# Fitting a nanobody to a strand edge, exposed rings and mixed charges

A binder at this site has to satisfy several kinds of chemistry at once. Backbone groups along a strand need hydrogen-bond partners, aromatic rings offer surface to cover, and nearby acidic and basic side chains cost energy to strip of water. The target is an SCP domain-containing protein from a Tissierellia bacterium, and the binder is a nanobody. Every structure here is a prediction and every binding outcome is inferred from one, with nothing measured.

Target sequence: MEPGNSSVSAIEREVVRLVNIERQKAGLAPLTLSAELSKVARIKSQDMADKNYFSHTSPTYGDPFEMMRSFGIKFGYAGENIAKGYRSAESVMNGWMNSSGHRANILNPNFKTIGVGYAEANGTTYWTQMFTD

Starting nanobody: EVQLVESGGGLVQAGGSLRLSCAASGFTKEIEYMTWYRQAPGKEREWVAAITSGGKITYADSVKGRFTISRDNSKNTVYLQMNSLKPEDTAVYYCNVLELLSDSVARQYWGQGTQVTVSS

Predicted complex (target, then binder):
Amino acid sequence: MEPGNSSVSAIEREVVRLVNIERQKAGLAPLTLSAELSKVARIKSQDMADKNYFSHTSPTYGDPFEMMRSFGIKFGYAGENIAKGYRSAESVMNGWMNSSGHRANILNPNFKTIGVGYAEANGTTYWTQMFTD
Amino acid sequence: EVQLVESGGGLVQAGGSLRLSCAASGFTKEIEYMTWYRQAPGKEREWVAAITSGGKITYADSVKGRFTISRDNSKNTVYLQMNSLKPEDTAVYYCNVLELLSDSVARQYWGQGTQVTVSS
């Protein structure tokens, strides 16, 4: 396990921990937390908060893959989950795992790396998971 | 079988022009982004230009006004018209396709590259 990066918050790391619990239950290798990918995910969550939208497509950065590439993230496969309004890592993970599309990303055997971004604005929370191989 | 085949590279004098092509085949999903990257000796691979299936175009600042990207969706082929070439444009140029597997998942493919050499 890589030592924690001070630029990745406790709540973001807690999401990663919970992801890896779900992956272990499914017989999958754990994902490696990337501080670099988490920075991009955090920029995405903050963008949603700042620009008041909830979509994979950013008015500033484009779709998630365009955004990842523009920030220098290298990948062969990539994915993204987003959520808004959840008040804890546990609750957002429950929400994602109860959605077939989001769960499929969390349990995708092609992914090896995860970044997580959290932002809060105007009483609303935004969460982003980014995945790469 | 997915294939990306680049062509059109070569040696050209500064101020000259080249047109690169990349033919994409074997894809079962819509190709949203077709992109050119380049890698100069001793440097990181850098993004040059992209075009979406809907015709939205973006360029790196270093090539704006000199390079033009276009695509022929009927042939799944992307082109890069390079005018006013400079020695700094010397690089291997790579075709890249981003295949959207869903709203939230994508896969990238890379061509083998074509050499562009601009002599002073």
């Amino acid at each position: 396990m890589e030592p924690g990066n001070s630029s990745v918050s406790a709540i973001e790391r807690e999401v990663v921990r919970l992801v890896n619990i779900e992956r272990q239950k499914a017989g999958l290798a754990p994902l490696t937390l990337s501080a670099e990918l988490s920075k991009v995910a955090r920029i995405k969550s903050q963008d949603m908060a700042d620009k008041n939208y909830f979509s994979h497509t950013s008015p500033t950065y484009g779709d998630p893959f365009e955004m990842m590439r523009s920030f220098g993230i290298k990948f062969g496969y990539a994915g993204e989950n987003i959520a808004k309004g959840y008040r804890s890592a546990e609750s957002v993970m429950n929400g994602w795992m109860n959605s077939s599309g989001h769960r499929a990303n969390i349990l995708n055997p092609n992914f090896k790396t995860i970044g997580v971004g959290y932002a809060e604005a105007n009483g609303t929370t935004y969460w982003t998971q980014m995945f790469t191989d | 079988e997915v294939q990306l085949v680049e062509s059109g590279g070569g040696l050209v004098q500064a101020g000259g022009s080249l047109r690169l092509s990349c033919a994409a085949s074997g894809f079962t999903k819509e190709i949203e982004y077709m992109t050119w990257y380049r890698q100069a000796p001793g440097k990181e691979r850098e993004w040059v230009a992209a075009i979406t299936s809907g015709g939205k175009i973006t360029y790196a600042d270093s090539v704006k006004g000199r390079f033009t990207i276009s695509r022929d969706n009927s042939k799944n082929t992307v082109y890069l018209q390079m005018n006013s070439l400079k020695p700094e444009d010397t690089a291997v140029y790579y075709c890249n396709v981003l295949e959207l597997l869903s709203d939230s998942v994508a896969r990238q493919y890379w061509g083998q590259g074509t050499q562009v050499t601009v002599s002073s």

Numbering runs sequentially along each chain, without an antibody scheme.

At the start, the nanobody's CDR3 loop pairs its backbone with the target's: Ser104 with Glu80, Ala106 with Ala78, and Gln108 with Gly76. The binder's Leu98 and Leu100 cover the target's Phe65, with Leu98 also reaching Phe75, while its Leu101 and Arg107 lie against the target's Tyr77. In CDR1, Tyr33 hydrogen-bonds to the target's Asp63 and Glu66. Each variant is built on the best design so far and compared with it.

## 1. Y33W + R107Y

This variant is a much poorer predicted binder than the start, and both changes are dropped. Tryptophan removes the CDR1 hydroxyl suited to the target's Asp63 and Glu66, while tyrosine replaces the flexible CDR3 arginine that bonds to and lies along the target's Tyr77. No reliable binding arrangement emerges, so neither change can be singled out.

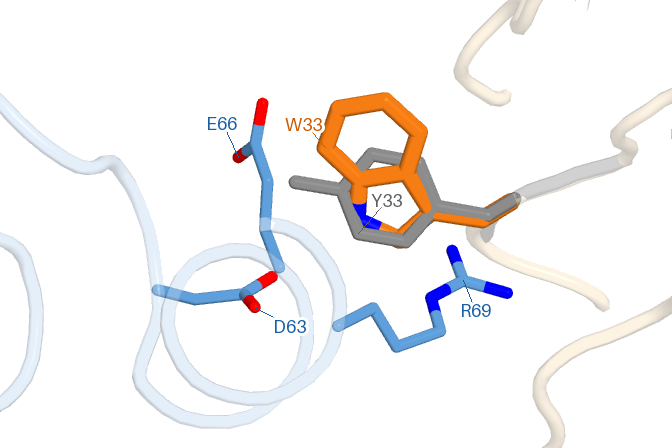
Y33W, with the variant laid onto the earlier design's pose near target Asp63, Glu66 and Arg69; the old side chain is gray, the new one orange and the target's residues blue. Dashes in these pictures mark polar contacts in a single prediction; the text follows the consensus of the predictions, so the two can differ.

## 2. E32Y + Q108R

The pair gives a better predicted binder and is carried forward. In CDR1, Glu32 has no lasting contact, whereas Tyr32 rests against the target's Asp63 and hydrogen-bonds to it. Removing a negative charge near an aspartate plausibly helps too.

Arg108 keeps glutamine's contacts with the target's Phe75 and Gly76 and fits more closely against Gly76, but gives up a hydrogen bond to the target's Arg69. That arginine also loses its bond to the binder's Asn96 and now meets framework Trp47, while Tyr33 lets go of Glu66. Either change, or both, could account for the gain.

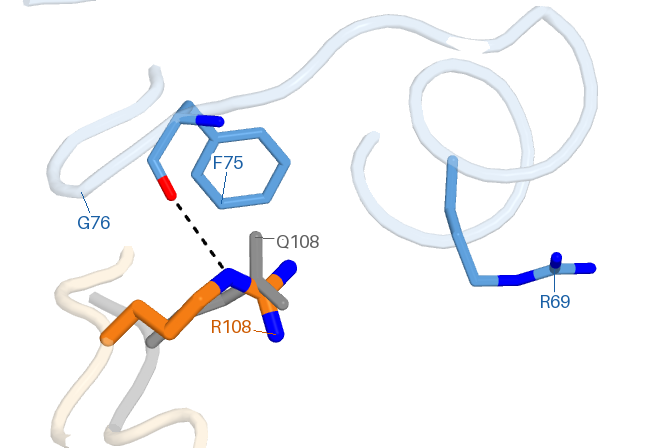
Q108R beside target Arg69, Phe75 and Gly76.

## 3. Y32K + R108N

A poorer predicted binder results, and the changes are not kept. Lys32 trades the ring's contacts for a salt bridge to the target's Asp63, and Asn108 makes the same kinds of contact as arginine. The binder's Tyr33 and Lys56 even gain polar links to the target's Glu66. The contacts do not explain the decline, though exposed ion pairs often repay little of their desolvation cost.

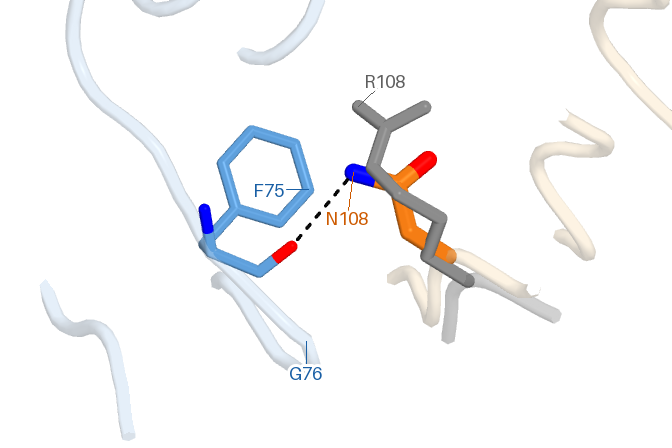
R108N beside target Phe75 and Gly76.

## 4. S102T + V105A

This variant is a better predicted binder and becomes the best design so far. Neither serine nor threonine at CDR3 position 102 holds a steady contact. The binder's Val105 lies against the target's Phe111, whereas Ala105 only grazes that ring and the target's Phe65, Ala78, Gly79 and Asn105. A smaller side chain may let the paired backbones settle, or threonine may favor the loop's bound shape, but both ideas are inferences.

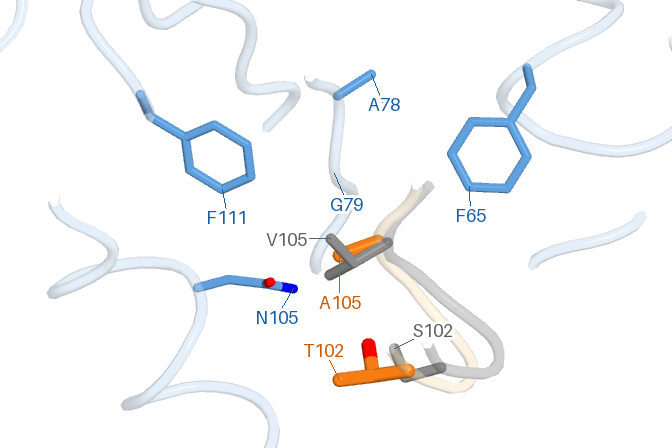
V105A and S102T, with target Phe65, Ala78, Gly79, Asn105 and Phe111.

## 5. Y32K + Y33W

Predicted binding is about the same, so both tyrosines stay. Lys32 again pairs with the target's Asp63, and the binder's Lys56 with Glu66. Trp33 keeps a hydrogen bond to Asp63 and leans on Glu66. Since both changes are tolerated here, suspicion shifts to R107Y in variant 1 and R108N in variant 3, although the backgrounds differ.

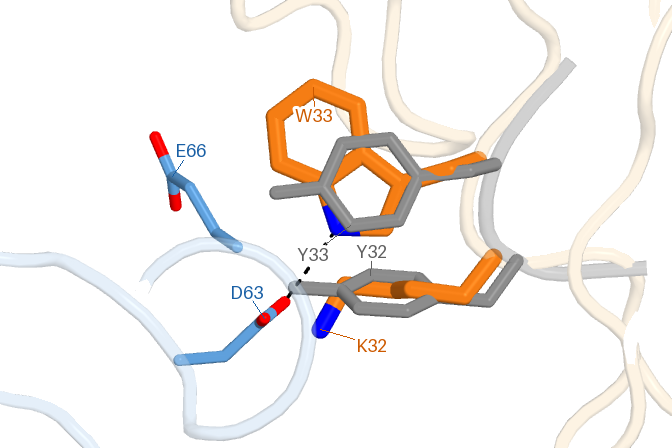
Y33W and Y32K beside target Asp63 and Glu66.

## 6. Y33D + L100V

These changes make a far poorer predicted binder, with no dependable pose, and are discarded. Aspartate puts a negative charge where Tyr33 bonds to the target's Asp63, and valine shortens a CDR3 side chain that covers the target's Phe65. Repulsion and lost hydrophobic contact are both plausible causes.

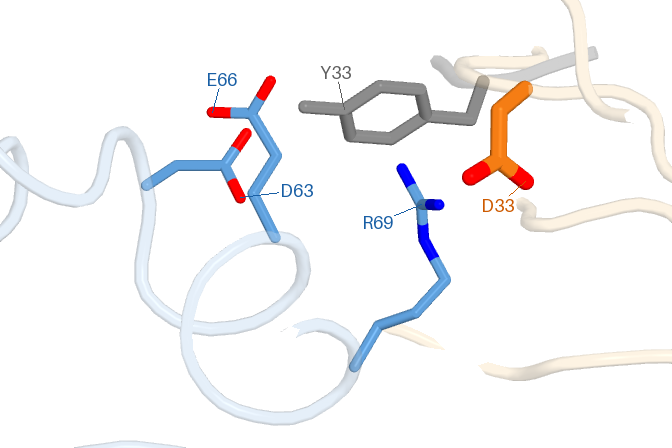
Y33D with target Asp63, Glu66 and Arg69.

## 7. Y33K + L98F

The variant is a much poorer predicted binder and is set aside. Lys33 leaves the target's Asp63 for a salt bridge with Glu66. Leu98 spans the target's Phe65 and Phe75, but Phe98 engages only Phe75. The binder's Arg108 also loses its bond to the Phe75 backbone and its close fit on Gly76, and Trp47 parts from the target's Arg69. The rigid ring may be unsettling its neighbors.

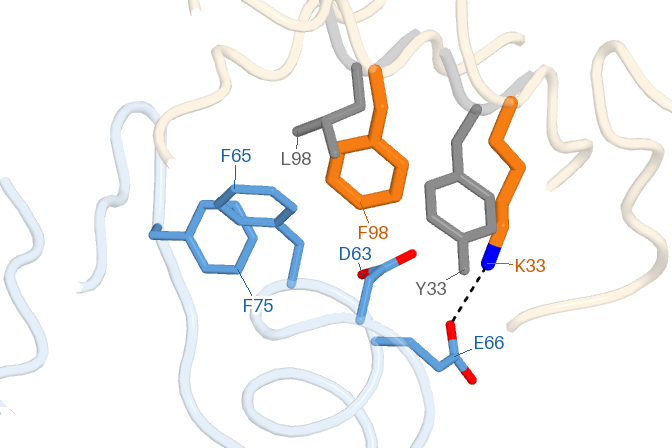
Y33K and L98F among target Asp63, Phe65, Glu66 and Phe75.

## 8. A105V + R108I

This combination is a poorer predicted binder and is not retained. Val105 regains the target's Phe111. Ile108 preserves the backbone pairing with Gly76 and still lies against it and Phe75, but its hydrocarbon side chain cannot bond to the Phe75 backbone. The target's Arg69 trades the binder's Trp47 for Asn96, and Glu66 gains Tyr33 and Lys56 as partners. These added polar links evidently do not offset the cost.

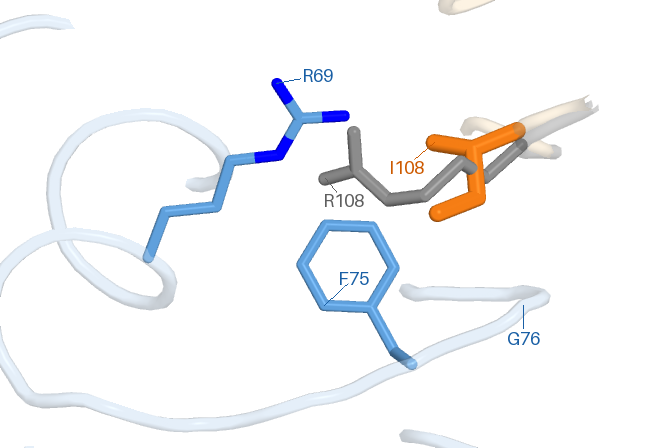
R108I beside target Arg69, Phe75 and Gly76.

## 9. A105Y + R108N

Here the predicted binder is far poorer, and neither change survives. The nanobody shifts position, leaving Tyr105 and Asn108 without stable contacts. Its Tyr32 loses the bond to the target's Asp63, and Leu101 comes off Tyr77. Because Asn108 stays engaged in variant 3, the likelier cause is a tyrosine too large for alanine's place.

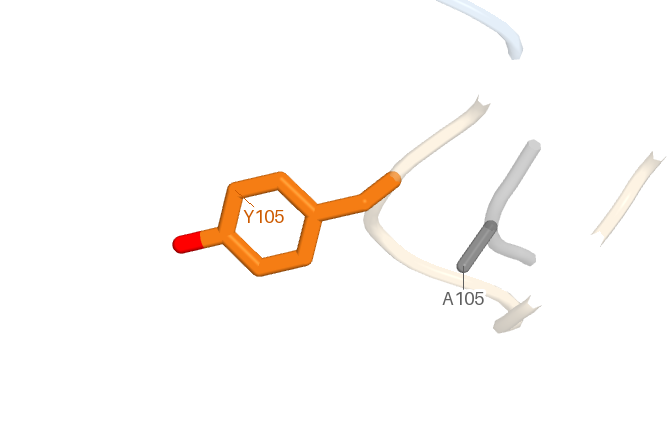
A105Y, with the old binder laid onto the new pose and no target residue close enough to be drawn.

## 10. L98I + R108N

The outcome is a much poorer predicted binder, so Leu98 and Arg108 remain. Asn108 holds arginine's contacts, but Ile98 only brushes the target's Phe65 and Phe75. The binder's Tyr33 moves from Asp63 to the target's Glu66 and Arg69. Isoleucine branches closer to the backbone than leucine, which may keep it from reaching the rings, though asparagine may share the blame.

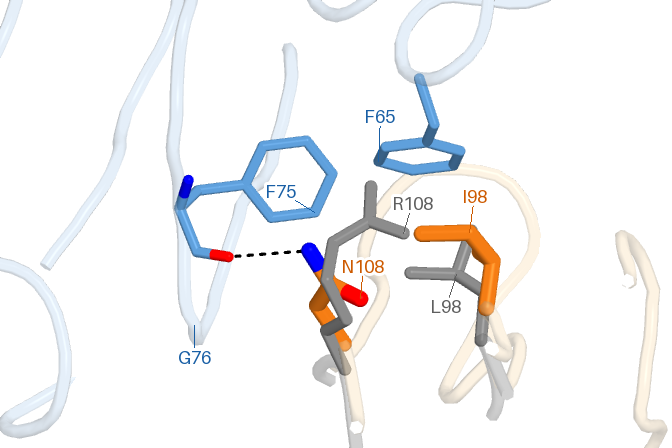
R108N and L98I with target Phe65, Phe75 and Gly76.

## 11. Y33R + L100F

This variant is a poorer predicted binder and goes no further. Arg33 forms a salt bridge with the target's Asp63, and Phe100 still covers Phe65. However, the binder's Tyr32 no longer rests on Asp63, and Arg108 loses its bond to the target's Phe75 backbone. Changes that look suitable locally seem to disturb the fit elsewhere.

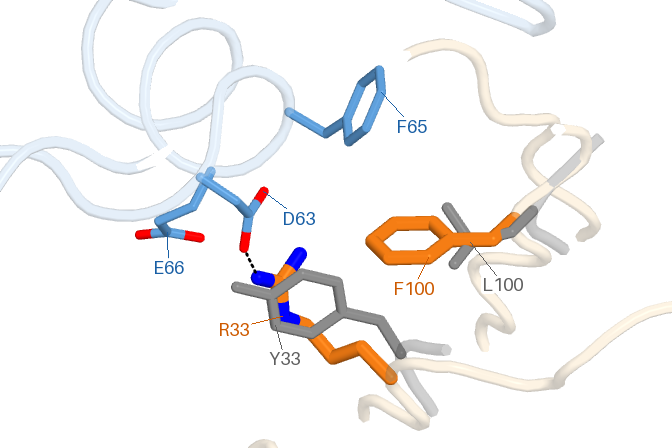
Y33R and L100F with target Asp63, Phe65 and Glu66.

## 12. Y32H + R108H

The histidines yield a far poorer predicted binder and are dropped. His32 bonds to the target's Asp63 without tyrosine's close packing. His108 keeps the backbone pairing and touches the Phe75 ring, but loses both the bond to that residue's backbone and the snug fit on Gly76. A new bond from the binder's Tyr33 to Glu66 does not compensate.

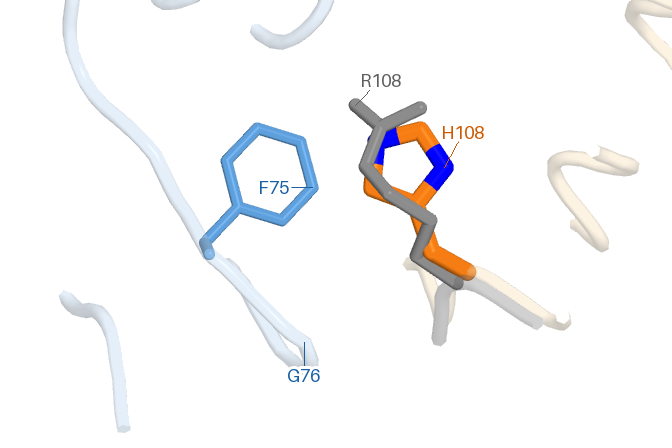
R108H beside target Phe75 and Gly76.

## 13. Y32H + R108Q

This version is a poorer predicted binder and is not adopted. His32 now scarcely reaches the target's Asp63. Gln108 bonds to the target's Arg69 and Phe75 backbone, but lacks arginine's fit on Gly76. Arg69 exchanges the binder's Trp47 for Tyr37, and Tyr33 returns to Glu66. Only position 108 differs from variant 12, so the milder decline favors glutamine over histidine there, perhaps because it keeps the bond to Phe75.

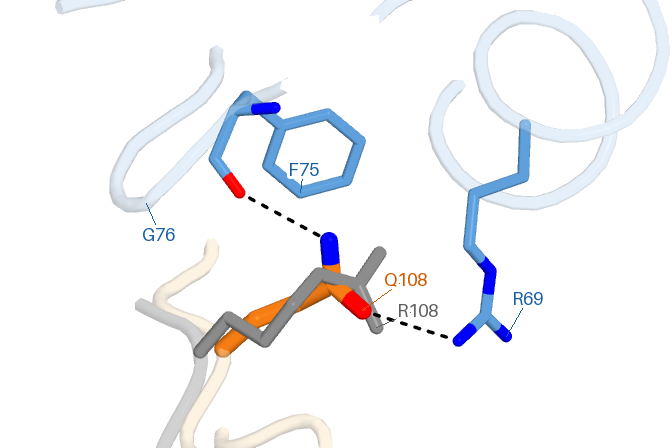
R108Q beside target Arg69, Phe75 and Gly76.

## 14. Y32W + Y33T

The variant is neither a better nor a poorer predicted binder to any clear degree, and the tyrosines are retained. Trp32 both bonds to and rests against the target's Asp63, while Thr33 makes only glancing contact. A large ring at 32 may be enough to serve this aspartate.

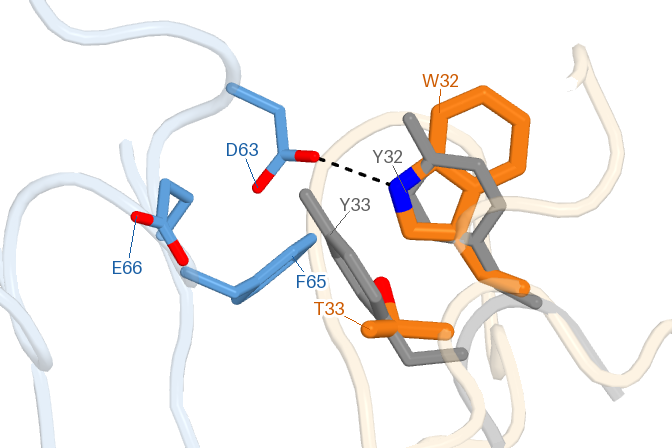
Y32W and Y33T with target Asp63, Phe65 and Glu66.

## 15. S104G + R108Y

A much poorer predicted binder results, with no trustworthy pose, and the changes are discarded. Ser104 lies against the target's His56, bonds to its Asn105 and pairs with the Glu80 backbone. Glycine removes the side chain and adds flexibility, while tyrosine puts a bulky ring at 108. Both ends of the paired stretch are altered, and either could be responsible.

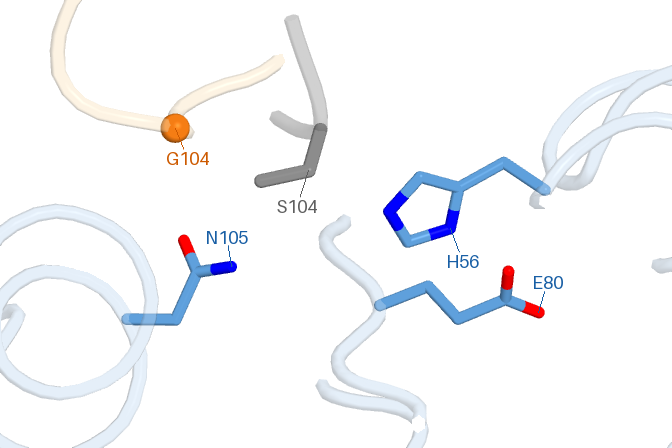
S104G, with the variant laid onto the earlier design's pose near target His56, Glu80 and Asn105.

## What the predictions favor at this site

The best design overall is variant 4, carrying E32Y + S102T + V105A + Q108R. It is a far better predicted binder than the start, with a confidently modelled interface.

Final nanobody: EVQLVESGGGLVQAGGSLRLSCAASGFTKEIYYMTWYRQAPGKEREWVAAITSGGKITYADSVKGRFTISRDNSKNTVYLQMNSLKPEDTAVYYCNVLELLTDSAARRYWGQGTQVTVSS

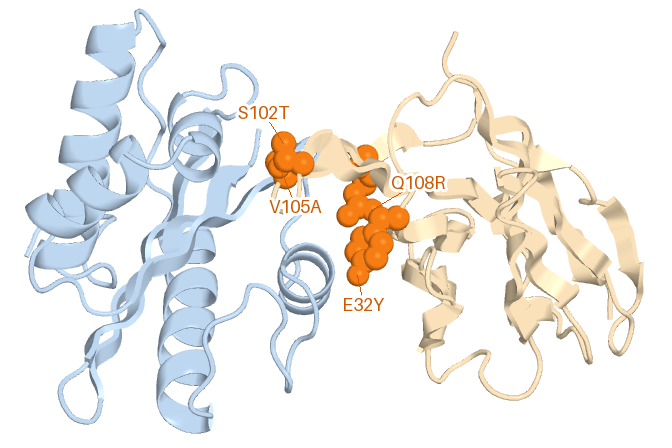
The whole final complex, with the target pale blue, the binder pale orange and side chains that differ from the start as orange spheres.

Because the changes come in pairs, most preferences are inferences. The predictions favor a CDR3 paired with the target's backbone at Gly76, Ala78 and Glu80, with small side chains at binder positions 104 to 106: serine, alanine and alanine. Arginine is favored at 108, where it can both pack and donate a hydrogen bond to the target's Phe75 backbone. Leucines at 98 and 100 suit the target's phenylalanines, Leu101 and Arg107 cover its Tyr77, and framework Trp47 meets its Arg69.

CDR1 is more forgiving, with a hydrogen-bonding aromatic at 32 favored beside the target's Asp63, and tyrosine, tryptophan or threonine tolerated at 33 in the combinations tried. The predictions argue against a charge at 33, reshaping the leucines at 98 and 100, bulk at 105 and rings at 108. Extra salt bridges to the target's acidic residues bring no predicted gain in any of these variants.